Student: Which surface of the target, an SRPBCC family protein from Nocardia, does this 94-residue minibinder cover?

Target: MGALLLSRDVPGSPESLFNTIVSPTTWEHWFGIHHDFVGTPPEQLIEGSIVVSEVLLHGMLEEVEWTVTRLDKPCRIALRGKGKTGIHYDLTYWLQTTDAGTNITAGVTFAGPLITNQVTKALEQHGYQQLDNTLGQLAELACALHE

Starting binder: SLLMAFYYLLAAAGALLGDEGPDKQQRDVAREVMNADKMSEDMFRKTLDYFENVSRRIDRMDVSDEEKEKRKEMLRDLREDAEEFYEMVLKEQQ

The predicted pose of the binder on its target:
């Protein structure tokens, strides 16, 4: 099982960031691994919402079925992903108010049958770069929308 | 299945190329593996060619020689795993 955990302080309110994350039409602008949707996603996610995303991971497209498992507005969003290749993902965002804006913490776990330690290490190394870019893009977008 | 194990090894090797990732030819090999019924000798040879291509691309990256050697060491470990999985494939066919 691989695991990533990354925090970033950003300007903007937890409410603005939450509203951005639960709006699938914004994903192409901040969600770094997301390439496109299969079908038409809802305008806003609720608990139990299901969206199918074409994920571009390591230059390879994979369909991931995302299920929203928890929404605690404005502080927490959780999704579970099932990939066609048998990899499962758990993705959680925590949003905490700070004096200057919000602290975003993103947690990602991934697991699948016959994933070796060497595969896990390679995917984690790339995953931290992708996650850092994602948090940066999310912050820029949420700040722009807030104004 | 053992086929998905090969797909994971190809994906992990591609991750060593950073943001550029595998090229179209490499992605086509990974797609063939994902869609195959079994791991044939020809498919395994294509897998090894994929790793060799990744090694050549690592040599051309704009990073330090130390970083290149780190990535090539990880690649050798992934190739070793692929050879072990192929030995398992051959045993299952007996």
């Amino acid at each position: 099982m691989g695991a990533l955990l990354l925090s970033r302080d950003v300007p903007g309110s937890p409410e603005s960031l939450f509203n951005t994350i639960v709006s699938p039409t914004t994903w192409e602008h901040w969600f770094g691994i997301h390439h496109d949707f299969v079908g038409t996603p809802p305008e806003q996610l609720i608990e139990g919402s299901i969206v199918v995303s074409e994920v571009l991971l390591h230059g390879m497209l994979e369909e991931v079925e995302w299920t929203v498992t928890r929404l605690d507005k404005p502080c927490r969003i959780a999704l579970r992903g099932k990939g066609k290749t048998g990899i499962h993902y758990d993705l959680t965002y925590w949003l905490q108010t700070t004096d200057a804006g919000t602290n975003i913490t993103a947690g990602v776990t991934f697991a699948g049958p016959l994933i070796t330690n060497q595969v896990t290490k390679a995917l984690e190394q790339h995953g931290y770069q992708q996650l850092d870019n994602t948090l940066g893009q999310l912050a820029e977008l949420a700040c722009a929308l807030h104004e | 299945s053992l086929l998905m194990a090969f797909y994971y090894l190809l994906a992990a090797a591609g991750a060593l190329l950073g943001d550029e990732g595998p090229d179209k030819q490499q992605r086509d090999v990974a797609r063939e593996v994902m869609n195959a019924d079994k791991m044939s000798e020809d498919m395994f040879r294509k897998t090894l060619d994929y790793f060799e291509n990744v090694s050549r691309r690592i040599d051309r990256m704009d990073v330090s020689d130390e970083e290149k050697e780190k990535r090539k060491e990880m690649l050798r470990d992934l190739r070793e795993d692929a050879e072990e999985f192929y030995e398992m494939v051959l045993k299952e066919q007996q």

Tutor: It covers a target helix running from Gln118 to Gln130, the loop from Pro113 to Thr116, and neighboring patches around His58, Met60, Thr85 and Ile87. The binder meets them mainly with its first, second and fourth helices. All structures and binding changes here are a model's predictions, not observations.

Student: The first candidate has isoleucine in place of Ala11 and phenylalanine in place of Ala30. Ala11 grazes the target's His58, Met60 and Leu123, and Ala30 rests on Met60. Which way does affinity move?

Tutor: Sharply downward, by prediction, with no reliable binding pose. Both substitutions add bulk near the target's Met60, so crowding is plausible, though either could be responsible.

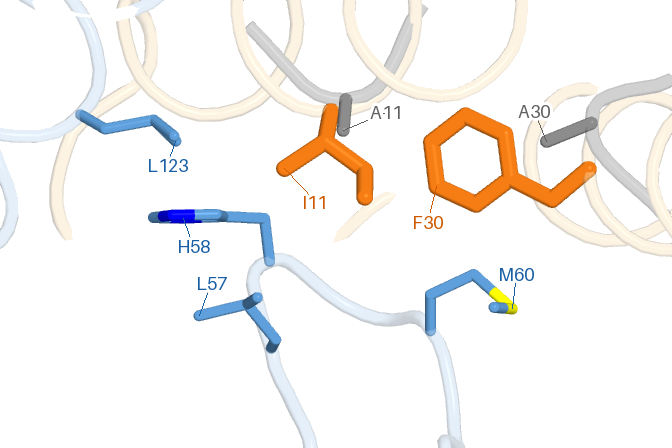
Isoleucine in place of Ala11 and phenylalanine in place of Ala30 near the target's His58, Met60 and Leu123, with old side chains gray, new ones orange and target residues blue. Only one of the repeated predictions is pictured each time, with dashes for its possible hydrogen bonds; the description keeps to bonds found in a majority of the models.

Student: What's the likely effect of asparagine in place of Met4, which touches the target's Thr85, and phenylalanine in place of Ala12, which touches its Val119?

Tutor: Likely a large loss in binding, and the complex becomes uncertain. Asparagine may give up useful nonpolar contact, or the ring may not fit against the target helix.

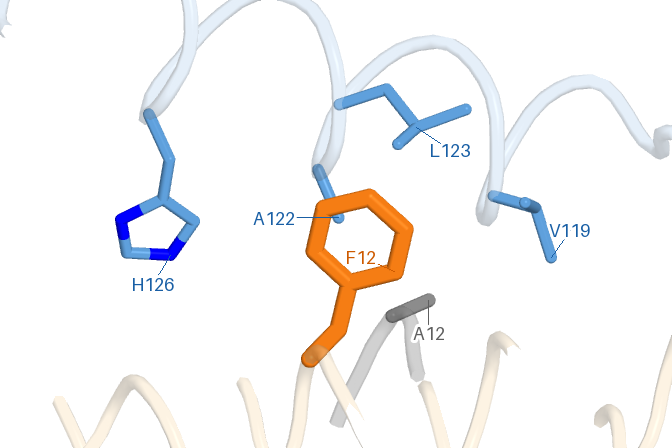
Phenylalanine in place of Ala12, with the target's Val119, Ala122, Leu123 and His126.

Student: Binder Tyr8 hydrogen-bonds to the target's Thr85 backbone and contacts Thr85, Ile87, Leu114, Ile115 and Val119. Leu78 meets the target's Gln118 and Val119. Does isoleucine in place of Tyr8, with asparagine in place of Leu78, disrupt association?

Tutor: Yes, severely, in the prediction; no convincing arrangement emerges. Isoleucine lacks the ring's reach and asparagine is polar, so both may erode hydrophobic packing.

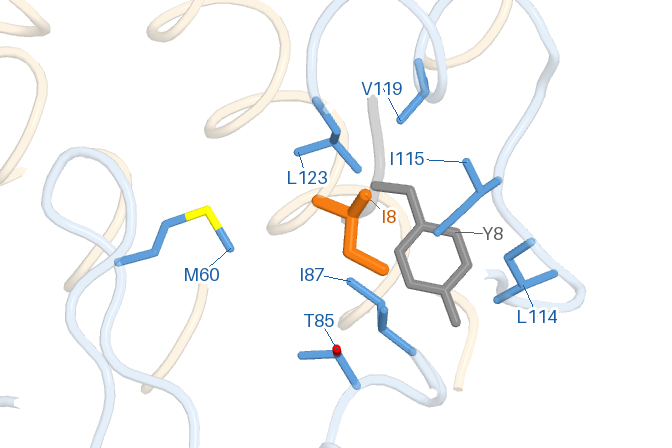
Isoleucine in place of Tyr8, with the target's Thr85, Ile87, Leu114, Ile115 and Val119.

Student: Asp77 lies against the target's Gln118. With asparagine in place of Asp77, is binding more or less avid?

Tutor: Apparently neither; predicted binding looks unchanged. Asparagine keeps that contact, and binder Glu67 gains a hydrogen bond to the target's Gln125. The charge seems dispensable, but the starting design remains the current lead.

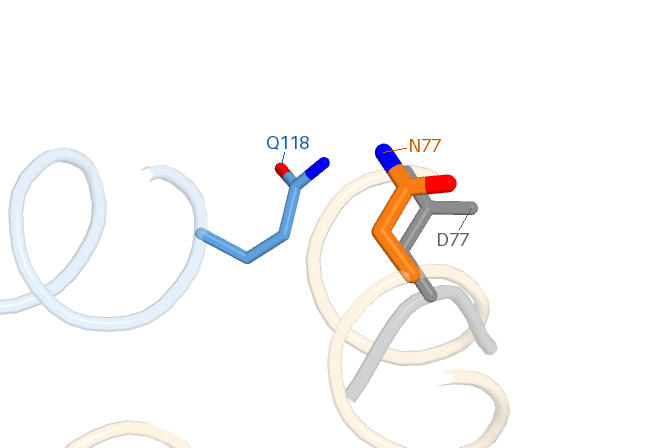
Asparagine in place of Asp77, beside the target's Gln118.

Student: Next come alanine in place of Ser1, phenylalanine in place of Tyr7, lysine in place of Tyr8 and serine in place of Asp81. On the target, Ser1 brushes Leu114, Tyr7 touches Met60 and Thr85, Tyr8 occupies the patch around Ile87, and Asp81 hydrogen-bonds to Thr116. Upgrade or downgrade?

Tutor: A steep predicted downgrade, without a dependable pose. Burying lysine's charge among hydrophobic residues is one suspect, but the other substitutions could contribute.

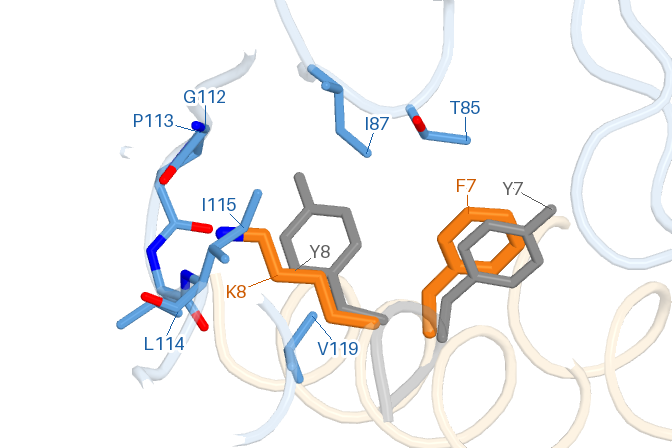
Lysine in place of Tyr8 and phenylalanine in place of Tyr7, overlaid on the earlier pose near the target's Thr85, Ile87 and Ile115.

Student: Take proline in place of Ser1, isoleucine in place of Ala15, histidine in place of Met74 and asparagine in place of Asp81. Ser1 and Asp81 sit as before; Ala15 meets the target's His58 and His126, and Met74 its Lys121 and Ala122. Where does affinity go?

Tutor: Far downward, as computed, and the binder's placement is unresolved. Isoleucine may be too bulky between the target's histidines, though this candidate cannot isolate that.

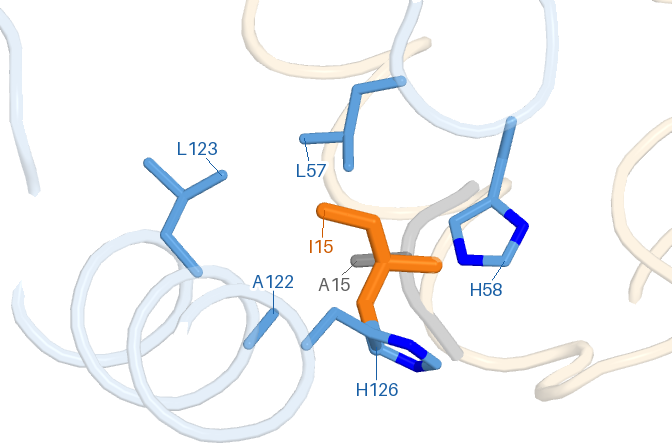
Isoleucine in place of Ala15, with the target's His58, Ala122, Leu123 and His126.

Student: What's the likely effect of proline in place of Ala15 alone, beside those same histidines?

Tutor: Likely a heavy loss in binding, with no trustworthy complex. Proline lacks the backbone NH that a helix uses for hydrogen bonding, so it probably distorts a closely fitted stretch.

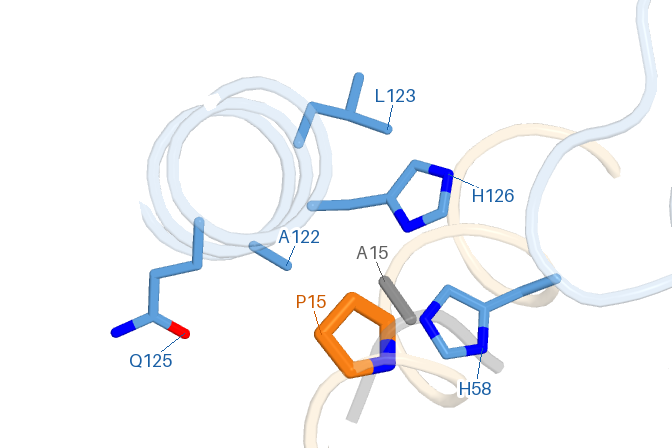
Proline in place of Ala15, with the target's His58, Ala122, Leu123 and His126.

Student: Does asparagine in place of Ala11, which only skims the target's His58, Met60 and Leu123, disrupt association?

Tutor: Yes, the model predicts severe disruption and cannot place the binder with confidence. Polar asparagine and nonpolar isoleucine are both larger than alanine, so limited room would fit both candidates that change this position.

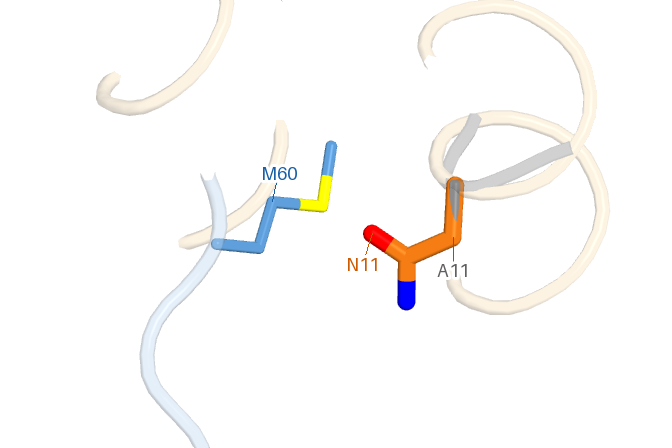
Asparagine in place of Ala11, overlaid on the earlier pose beside the target's Met60.

Student: Glu84, on the binder's fourth helix, has no lasting target contact. With lysine in place of Glu84, is binding more or less avid?

Tutor: More avid, the prediction suggests, and this becomes the current lead. Lysine makes no lasting contact either. However, binder Ala15 now reaches the target's Leu123, Leu16 meets its Ala122, and Gln26 hydrogen-bonds to its His58 backbone. The charge reversal may act indirectly; the contacts don't show how.

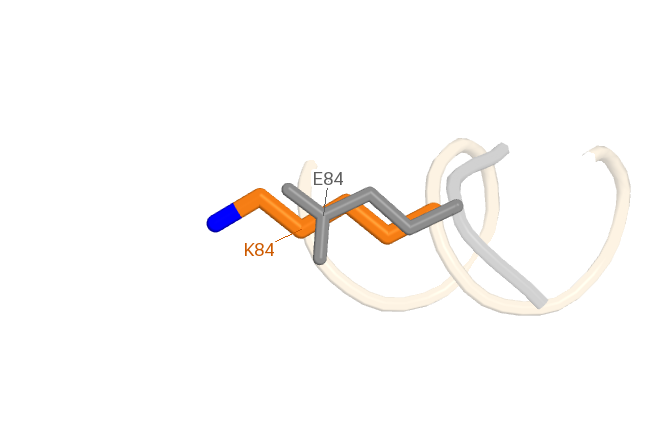
Lysine in place of Glu84, with no target residue near enough to draw.

Student: Ala5 rests on the target's Leu114. Is phenylalanine in place of Ala5 an upgrade or a downgrade?

Tutor: A predicted downgrade. The ring still touches Leu114, and binder Tyr8 picks up the target's Val119, but Leu9 loses Val119 and Asp81 loses its packing against Thr116. The extra bulk may nudge the binder out of position.

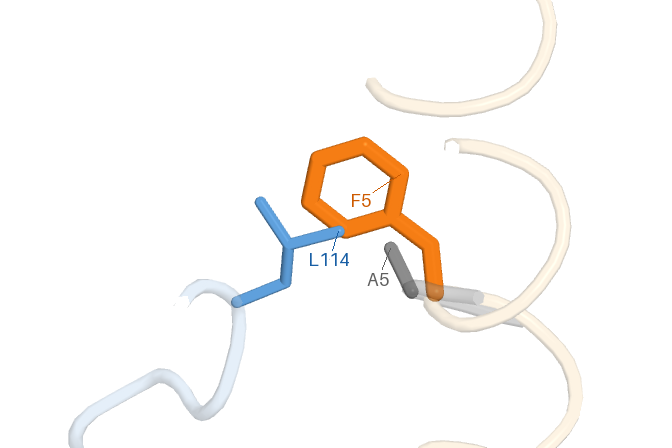
Phenylalanine in place of Ala5, beside the target's Leu114.

Student: In the current lead, Tyr8 bonds to the target's Thr85 backbone and touches Ile87, Leu114 and Ile115, while Leu9 sits on its Val119. How does affinity move with phenylalanine in place of Tyr8 and isoleucine in place of Leu9?

Tutor: Downward, in the model. Phenylalanine keeps the packing and adds Thr85, but has no hydroxyl for the hydrogen bond. Isoleucine, which branches closer to the backbone, hardly reaches Val119. Either could explain the drop.

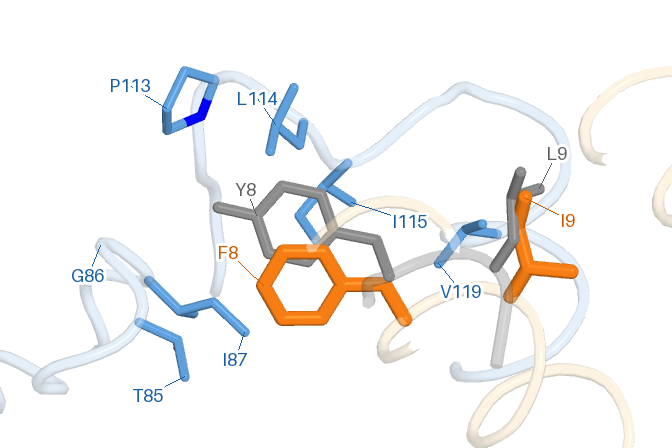
Phenylalanine in place of Tyr8 and isoleucine in place of Leu9, with the target's Thr85, Ile87, Ile115 and Val119.

Student: Consider glutamine in place of Leu9, threonine in place of Asp19, glutamate in place of Asp81 and aspartate in place of Phe85. On the target, Leu9 touches Val119, Asp19 hydrogen-bonds to His126, Gln129 and Asn133, and Asp81 and Phe85 both engage Thr116. What's the likely effect?

Tutor: Likely a loss in binding. Glutamate keeps the bond to Thr116, but glutamine only grazes Val119, threonine touches His126 and Gln129 without hydrogen bonds, and aspartate leaves the interface. Those losses may add up.

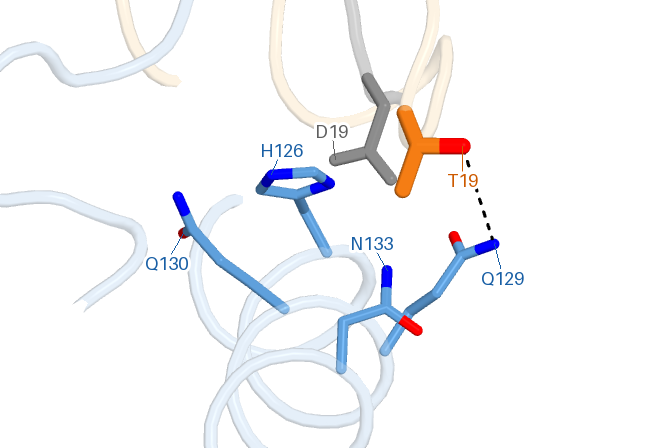
Threonine in place of Asp19, with the target's His126, Gln129, Gln130 and Asn133.

Student: Now phenylalanine in place of Tyr8, glycine in place of Ala12, glutamine in place of Arg27 and lysine in place of Arg71. On the target, Tyr8 bonds to Thr85, Ala12 touches Val119, Arg27 lies on Gly59 and Met60, and Arg71 brushes Gln125. Is association disrupted?

Tutor: No, it is predicted to be promoted, and all four carry into the current lead. Phe8 contacts the target's Thr85, Ile87 and Ile115, Gly12 skims Val119, Ala122 and Leu123, Gln27 hydrogen-bonds to the Gly59 backbone, and Lys71 still brushes Gln125. Glycine may let the helices sit closer, since binder Ala15 gains the target's Ala122. No substitution earns sole credit, but the tyrosine hydroxyl seems dispensable here.

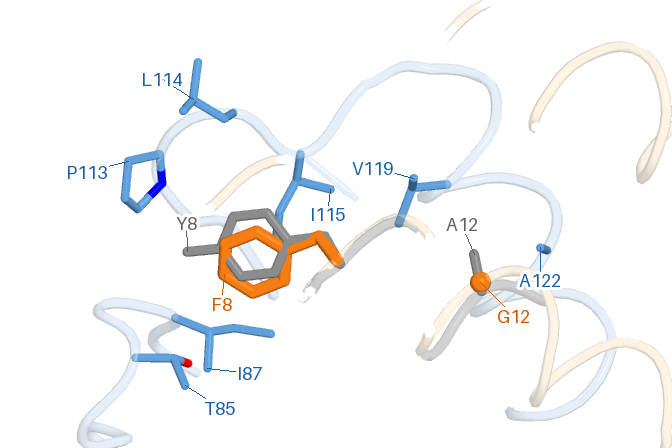
Phenylalanine in place of Tyr8 and glycine in place of Ala12, with the target's Thr85, Ile87, Ile115, Val119 and Ala122.

Student: Then tyrosine in place of Phe8, isoleucine in place of Leu9, tyrosine in place of Gln26 and leucine in place of Met34. Phe8 and Leu9 sit as described, Gln26 bonds to the target's His58 backbone, and Met34 touches its Thr85. More or less avid?

Tutor: Less avid, the model suggests. Tyr8 regains its hydrogen bond, but Tyr26 packs against the target's His58, Gly59 and Met60 without one, Leu34 loses contact, and Ile9 scarcely meets Val119. All three candidates replacing Leu9 fare worse, which implicates that contact without isolating it.

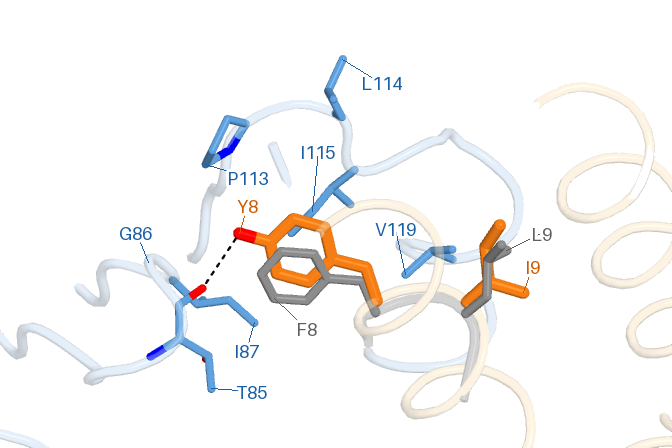
Tyrosine in place of Phe8 and isoleucine in place of Leu9, with the target's Thr85, Ile87, Ile115 and Val119.

Student: Take methionine in place of Ala15, aspartate in place of Glu67, leucine in place of Asp77 and asparagine in place of Asp81. On the target, Ala15 touches His58, Ala122 and Leu123, Glu67 grazes Gln125, Asp77 meets Gln118, and Asp81 bonds to Thr116. Upgrade or downgrade?

Tutor: A major predicted downgrade, with no settled pose. Methionine may overfill alanine's space, although Asn81 also recurs from an earlier candidate that fares as badly.

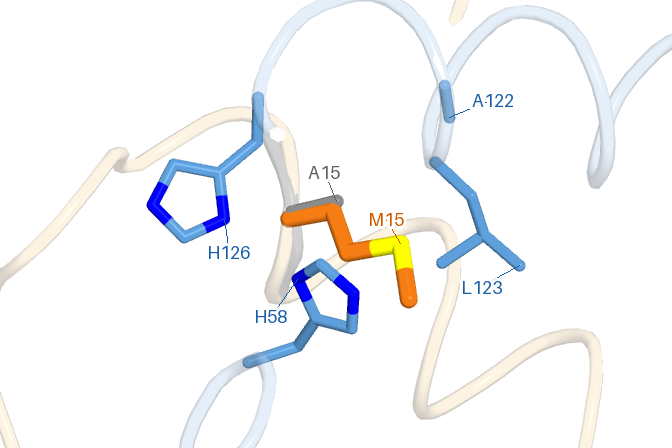
Methionine in place of Ala15, overlaid on the earlier pose with the target's His58, Ala122, Leu123 and His126.

Student: Met4 touches the target's Thr85, while Thr47 has no regular target contact. Which way does affinity move with isoleucine in place of Met4 and isoleucine in place of Thr47?

Tutor: Strongly upward, by prediction, making this the current lead. Ile4 keeps Thr85 and adds the target's Pro113 and Leu114, suggesting that a branched hydrocarbon suits this nonpolar loop. Binder Phe8 also gains Pro113, and Gln27 shifts its backbone partner from Gly59 to Leu61. Ile47 stays off the interface but might help the fold, so the credit cannot be divided.

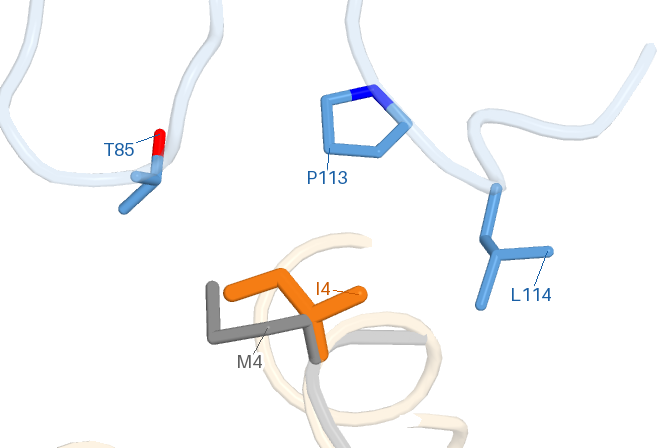
Isoleucine in place of Met4, with the target's Thr85, Pro113 and Leu114.

Student: Asp81 hydrogen-bonds to the target's Thr116 and touches Gln118. What's the likely effect of glutamate in place of Asp81?

Tutor: Likely no real change in binding. Glutamate keeps those interactions, presumably because its carboxylate does the same job, though binder Met74 loses the target's Gln125. The current lead stands.

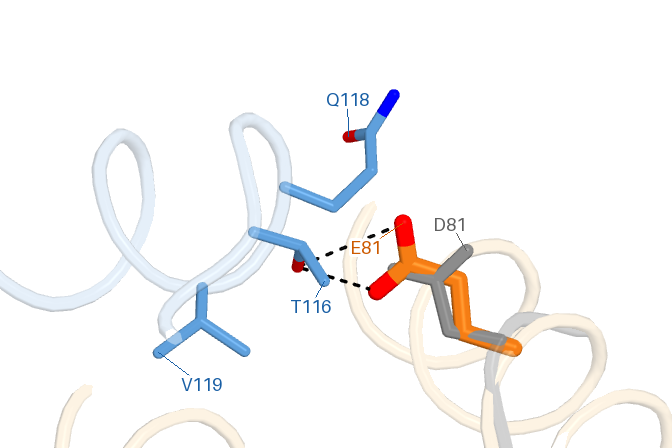
Glutamate in place of Asp81, with the target's Thr116, Gln118 and Val119.

Student: Which design comes out best overall?

Tutor: The one carrying Ile4, Phe8, Gly12, Gln27, Ile47, Lys71 and Lys84. It is predicted to bind far better than the start, with a confidently modelled interface.

Final binder: SLLIAFYFLLAGAGALLGDEGPDKQQQDVAREVMNADKMSEDMFRKILDYFENVSRRIDRMDVSDEEKEKKKEMLRDLREDAEKFYEMVLKEQQ

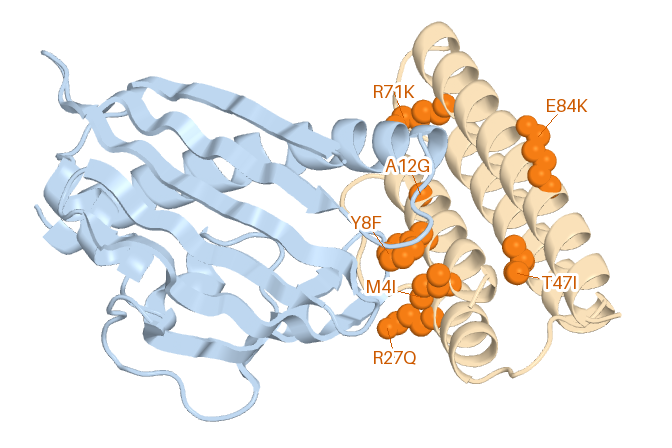
The final complex, with the target pale blue, the binder pale orange and side chains that differ from the start as orange spheres.

Student: So what does this target want from a binder?

Tutor: The predictions favor a first helix with hydrophobic anchors: isoleucine at binder position 4 against the target's Pro113 and Leu114, an aromatic ring at 8 against Ile87 and Ile115, and leucine at 9 against Val119. Between them they favor small residues, with alanine at 5, 11 and 15, and glycine or alanine at 12.

Around that core, the favored design has binder Gln26 and Gln27 bonding to the target's backbone at His58 and Leu61, Asp19 bonding to His126 and Gln130, and either acidic residue at 81 facing Thr116. Binder Met74, Leu78 and Phe85 add packing, and lysine is preferred to glutamate at 84.

Much of this rests on combined substitutions, but the predictions argue against bulk at the small positions, proline at 15, and polar or charged replacements for the hydrophobic anchors.